The target is a DUF6086 family protein from Streptomyces albus, possibly a single domain of it: MGAIEEDECERDATDFPAFVETLLKQHRSSQHAVLRTLLEGFTGSAVVLLQRAGLERRAVEAASTEWPFWETRATRLSASMTR

The starting design is a minibinder of 94 residues: TDEDEELNEEQLKILKEMATEPIKNLAKGMGISAEDLKELLEELKKAKTAKEIIEVLKKFVIKILEKNGDKEGKKELIKIFEEIIKGILKFLIS

The site is mostly helical, a hydrophobic surface that includes target F16, F19, L35, L38, F42 and L49, with R73, R76 and the loop residues M81 and T82 to one side. The binder meets it with helices 1, 3 and 4. Every structure and outcome here is computed, and none is measured. Each mutant is made from, and compared with, the best design so far, the incumbent.

What happens when I80->V shortens a side chain on binder helix 4? The modelled interface is essentially unchanged. Valine rests against target L35 as isoleucine does, so the extra carbon appears dispensable, although binder V61 loses touch with target L38. The starting design remains the incumbent.

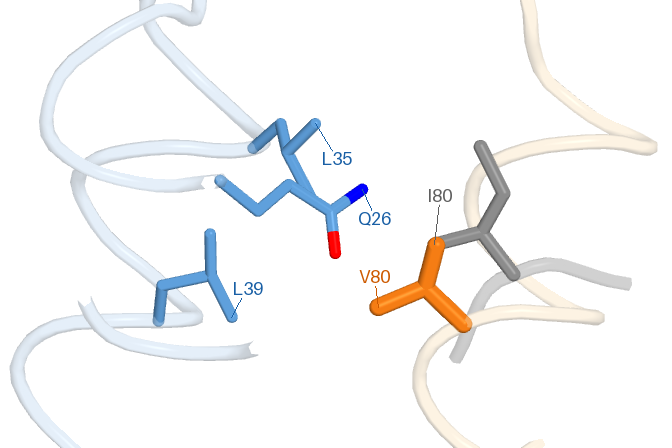
I80->V beside target Q26, L35 and L39, with the old side chain gray, the new one orange and the target's residues blue. Dashes in these pictures mark polar contacts in a single prediction; the description keeps to bonds found in a majority of the models.

How does M30->Q, on helix 1, fare? It brings a large predicted gain and becomes the incumbent. Methionine lies against target V34, whereas the polar glutamine only grazes it. Elsewhere, binder M18 trades its contact with target M81 and its backbone hydrogen bond to S45 for contact with A46. Binder P22 reaches target L38, and binder E21 adds a salt bridge to target R73. The benefit may come from helix 1 settling differently, since glutamine itself contributes little contact.

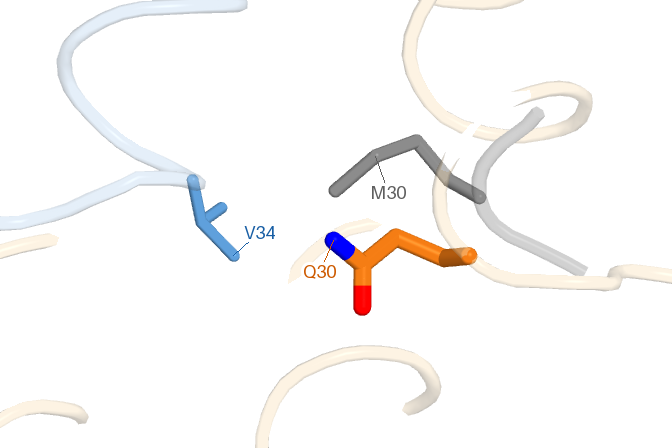
M30->Q next to target V34.

What does G87->Y do on helix 4? It is expected to hurt badly. Glycine sits at the fringe of target F16 and F19, and with tyrosine there the binder cannot be placed reliably. A ring might seem a natural partner for phenylalanines, but there may be too little room for one.

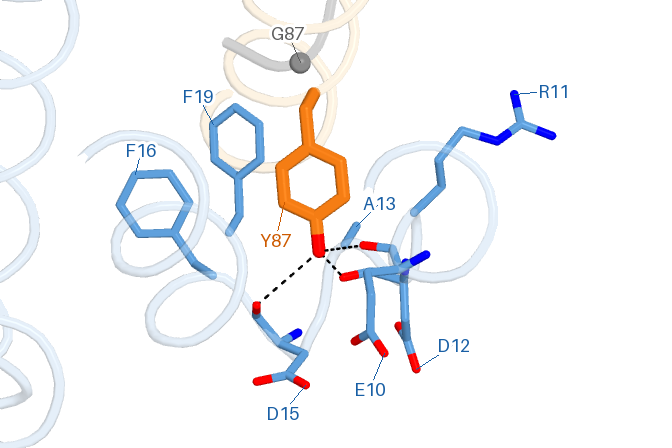
G87->Y near target D15, F16 and F19.

And E17->D, which keeps the charge on helix 1? The modelled interface deteriorates. Glutamate nestles against target M81 and T82 and hydrogen-bonds to T82, including its backbone. Aspartate keeps the bonds and the M81 contact but no longer lies snugly against T82, and binder E21 loses its salt bridge to target R73. The longer side chain probably fits this loop better.

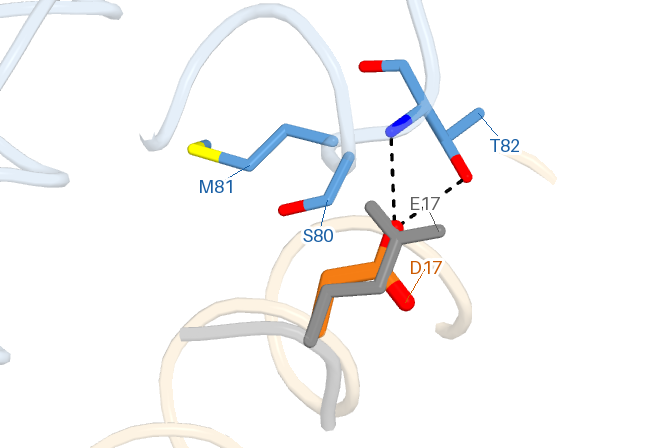
E17->D with target S80, M81 and T82.

What comes of putting a hydrophobic group on helix 4 with E83->I? There is no real predicted change, and the replacement is not kept. Glutamate hardly reaches target F19, while isoleucine touches F19, T22 and Q26. However, the salt bridge from binder E21 to target R76 goes, as does contact between binder L26 and target L38. Gains in one place may be offset in another.

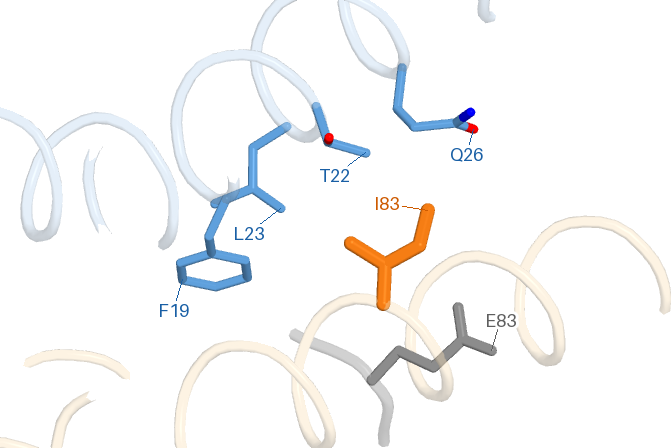
E83->I among target F19, T22, L23 and Q26.

How about E21->K/N68->E, on helices 1 and 3? The predicted loss is large, and no trustworthy model of the complex emerges. In the incumbent, binder E21 forms salt bridges with target R73 and R76 and touches target L77, while binder N68 only brushes target V34. A positive lysine facing arginines is the likelier culprit, though the replacements are not tested separately.

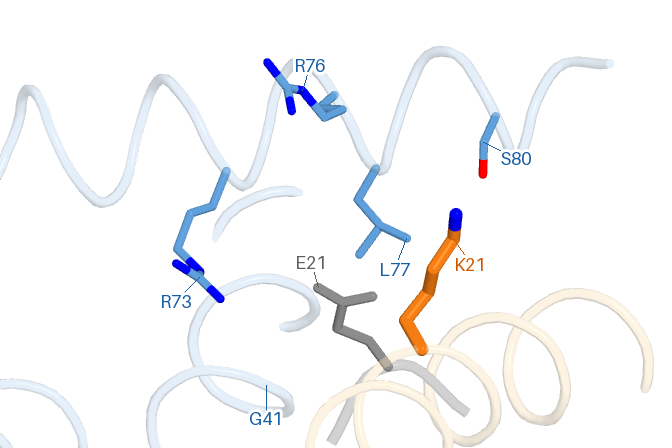
E21->K near target R73, R76 and L77.

What follows from N25->T on helix 1? The modelled interface improves, and this mutant takes over as incumbent. Asparagine only skims target T37 and R73, but threonine sits against T37, plausibly helped by its methyl-bearing branch. Binder M18 also gains target F42, and binder I84 gains target L39. The salt bridge from binder E21 to target R73 disappears, so that pairing is evidently not essential.

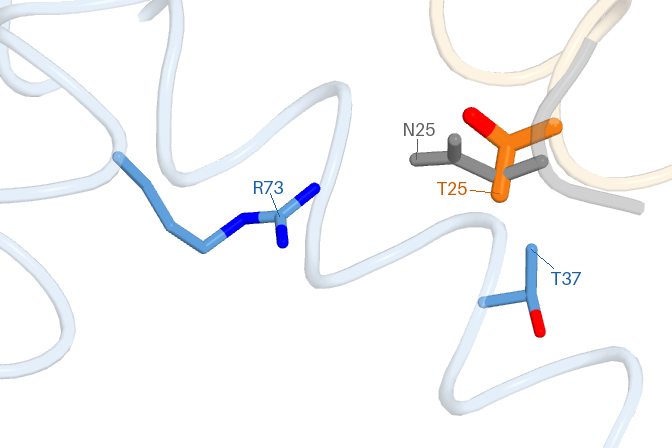
N25->T beside target T37 and R73.

What does threonine do further back on that helix, in M18->T? It is expected to hurt a great deal. Methionine stretches across target F42, S45, A46 and L49. Threonine keeps only S45, with a backbone hydrogen bond, and binder A19, P22 and T25 all lose contacts too. This patch seems to need a long, flexible, nonpolar side chain.

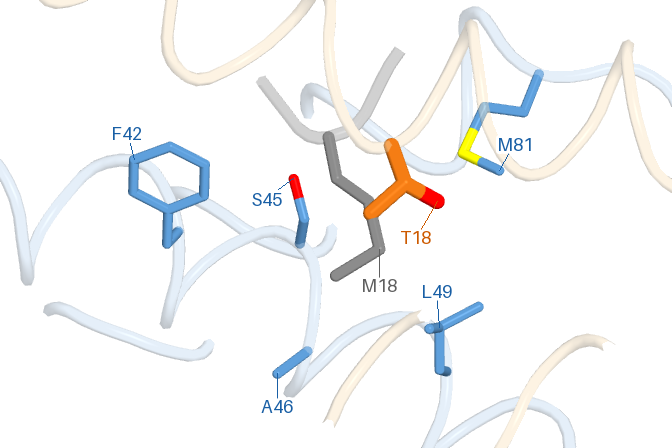
M18->T facing target F42, S45, A46 and L49.

Where does the conservative pair L77->M/I84->L, on helix 4, lead? To a large predicted loss. Binder position 77 still touches target H32, V34 and L35, and position 84 still touches target L23, L39 and F42, so the contacts do not explain the result. Side-chain shape may matter, but neither replacement can be singled out.

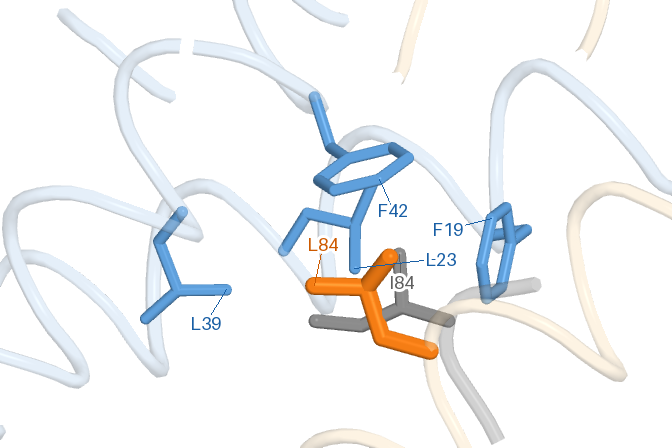
I84->L among target F19, L23, L39 and F42.

What is the effect of E17->H/E83->V, on helices 1 and 4? The modelled interface deteriorates sharply. Histidine touches target S80 and M81 and hydrogen-bonds to S80, but gives up glutamate's hold on T82, which binder K13 also loses. Valine at 83, like the glutamate before it, scarcely meets target F19. Because isoleucine is tolerated at 83, suspicion falls on position 17, without proof.

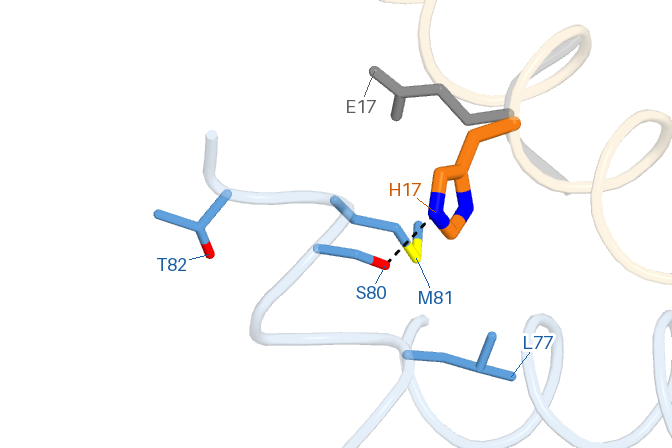
E17->H with target S80, M81 and T82.

What about I14->R/F81->N, again on helices 1 and 4? Together they are expected to hurt severely. Isoleucine at 14 is only marginally near target L49. Arginine hydrogen-bonds to the backbone of target T82 and R83, but brings its positive charge close to target R52. At binder position 81, phenylalanine touches target L38 and F42, and asparagine keeps only L38. Charge repulsion, a polar amide on a greasy surface, or both could be responsible.

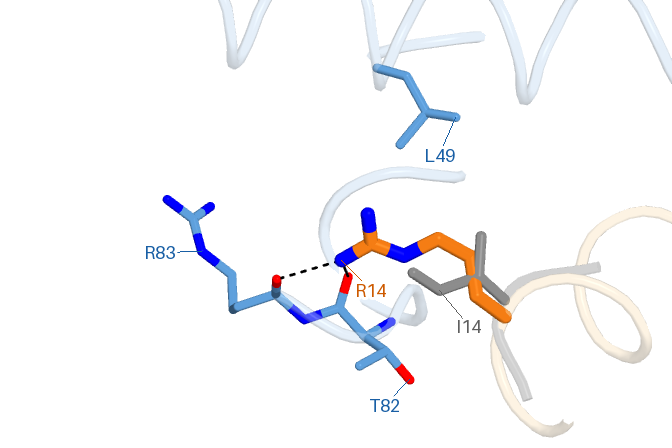
I14->R near target L49, T82 and R83.

How does the binder respond to F91->K, late in helix 4? With a large predicted loss. Phenylalanine lies against target F16 and L49, whereas the lysine mutant has no dependable bound position. Exchanging an aromatic ring for a charge probably removes a hydrophobic anchor at this end of the site.

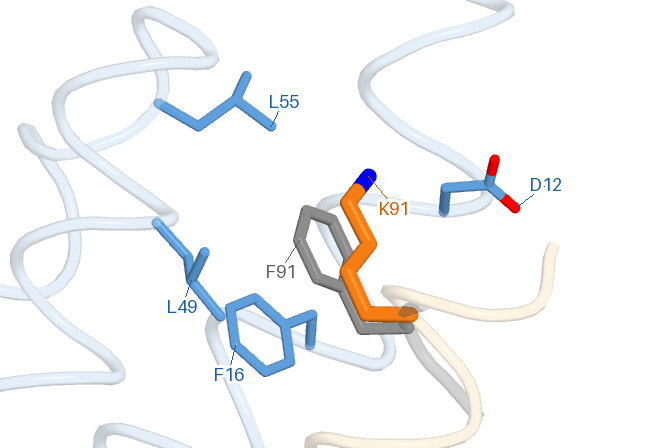
F91->K near target F16 and L49.

What happens with L57->N on helix 3? The modelled interface deteriorates greatly. Both side chains make only glancing contact with target F42, yet binder M18 and A19 lose F42, and binder L77 loses target H32. The effect looks indirect: leucine may support the binder's own hydrophobic core, holding its helices in position as asparagine cannot.

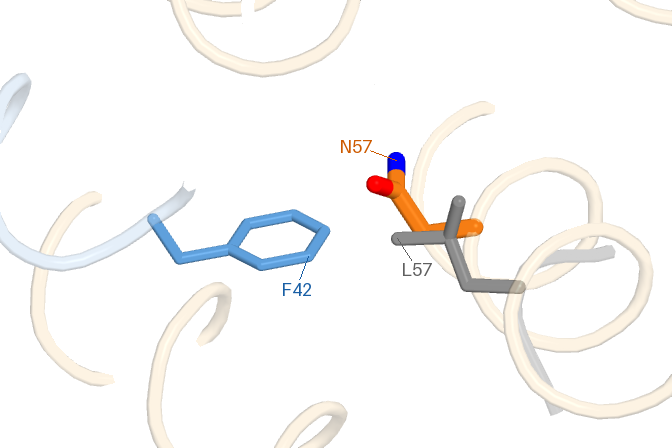
L57->N beside target F42.

What should we expect of L77->I/F81->A on helix 4? The predicted gain is large, and the pair is carried into the new incumbent. Isoleucine keeps leucine's contacts with target H32 and L35 but drops V34. Alanine gives up phenylalanine's contact with target F42 and only brushes L38. Meanwhile binder L57 closes on target F42 and binder I14 reaches target T82. Removing bulk may let the surfaces seat better, though the credit belongs to the pair. It also suggests that losing the ring alone does not explain the result with asparagine at 81.

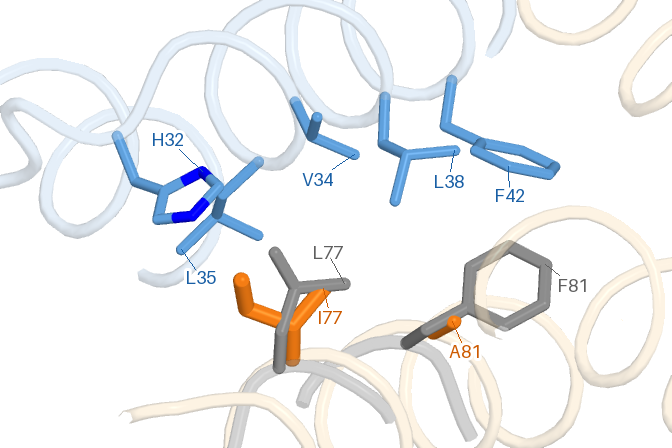
L77->I/F81->A with target H32, V34, L35, L38 and F42.

How does G87->Y behave in this altered background? It is again expected to hurt badly. This time tyrosine can be placed, touching target F19 and hydrogen-bonding to the backbone of D15, well beyond glycine's slight contact. But binder M18 and A19 lose target F42, and binder I14 loses target T82. The ring's bulk seems to disturb the fit elsewhere.

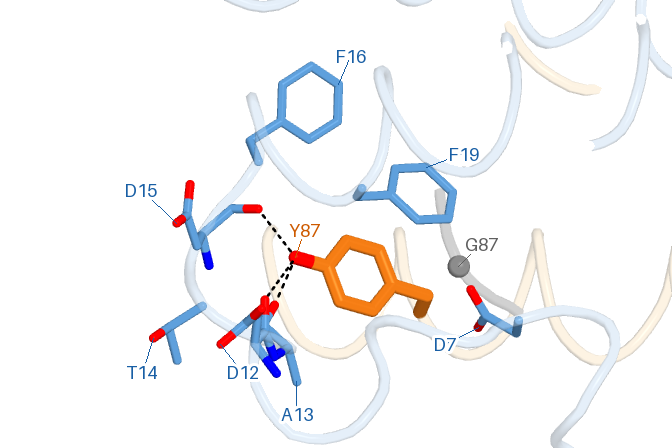
G87->Y near target D15, F16 and F19.

What does P22->V do to helix 1? It produces a large predicted loss. Proline fits against target L38, G41 and F42, and valine keeps only G41 and F42. Binder M18 and A19 come away from F42, and M18 from A46 as well. Although proline usually disrupts helices, here its compact ring, or the backbone shape it imposes, appears to suit the surface.

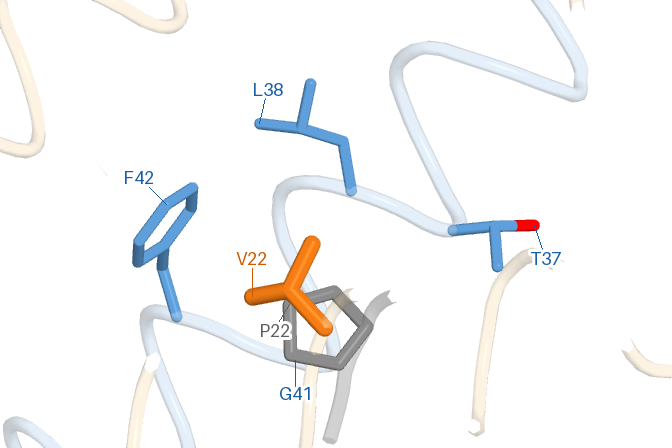
P22->V against target L38, G41 and F42.

And I80->V, made on the present incumbent? The modelled interface is about the same. Either side chain touches target L35 and no other contact changes, so this position again appears to accept both. Isoleucine stays.

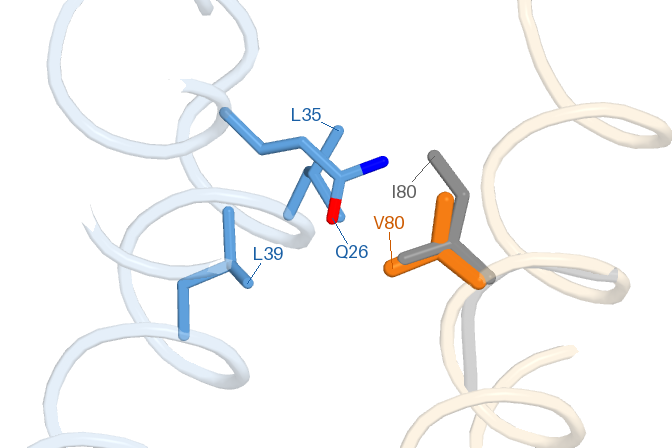
I80->V beside target Q26, L35 and L39.

The best design overall carries N25->T/M30->Q/L77->I/F81->A. It shows a large predicted gain over the start, and its interface is modelled with confidence.

Its sequence is: TDEDEELNEEQLKILKEMATEPIKTLAKGQGISAEDLKELLEELKKAKTAKEIIEVLKKFVIKILEKNGDKEGKKEIIKIAEEIIKGILKFLIS

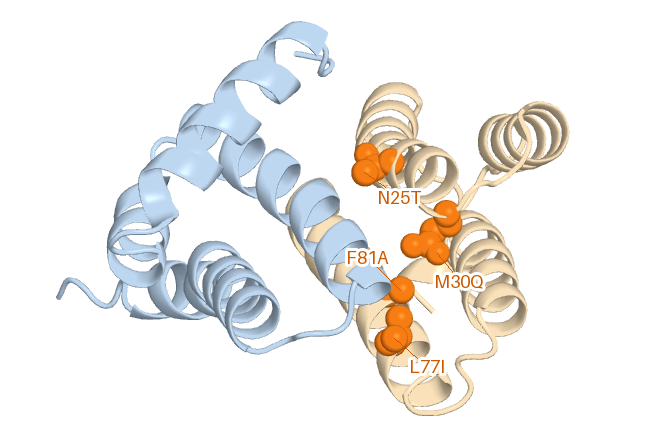
The whole final complex, with the target pale blue, the binder pale orange and the side chains that differ from the start as orange spheres.

So what does this target want from a binder? The predictions favor a close hydrophobic fit around target F42 and L38. On binder helix 1, that means a long nonpolar M18 across target F42, S45, A46 and L49, a compact P22 against L38, G41 and F42, and T25 against T37. They also favor a full-length glutamate at binder position 17 for the target's M81 and T82 loop, and glutamine over methionine at 30.

On helices 3 and 4, the predictions favor hydrophobic L57, I84 against target L23 and F42, and aromatic F91 against target F16 and L49. Binder I77, beside target H32 and L35, does well in combination with the small A81. There is some freedom at binder position 80, which takes isoleucine or valine, and at 83, which takes glutamate or isoleucine.

They argue against a bulky ring at binder position 87 and against polar or charged replacements at 18, 57 and 91. Positive charge at 14 or 21, near the target's arginines, is also suspect, though it is seen only in paired replacements. Throughout, an added contact is no guarantee of a predicted gain, and the favored designs appear to be those that keep helix 1 well seated across the target's hydrophobic surface.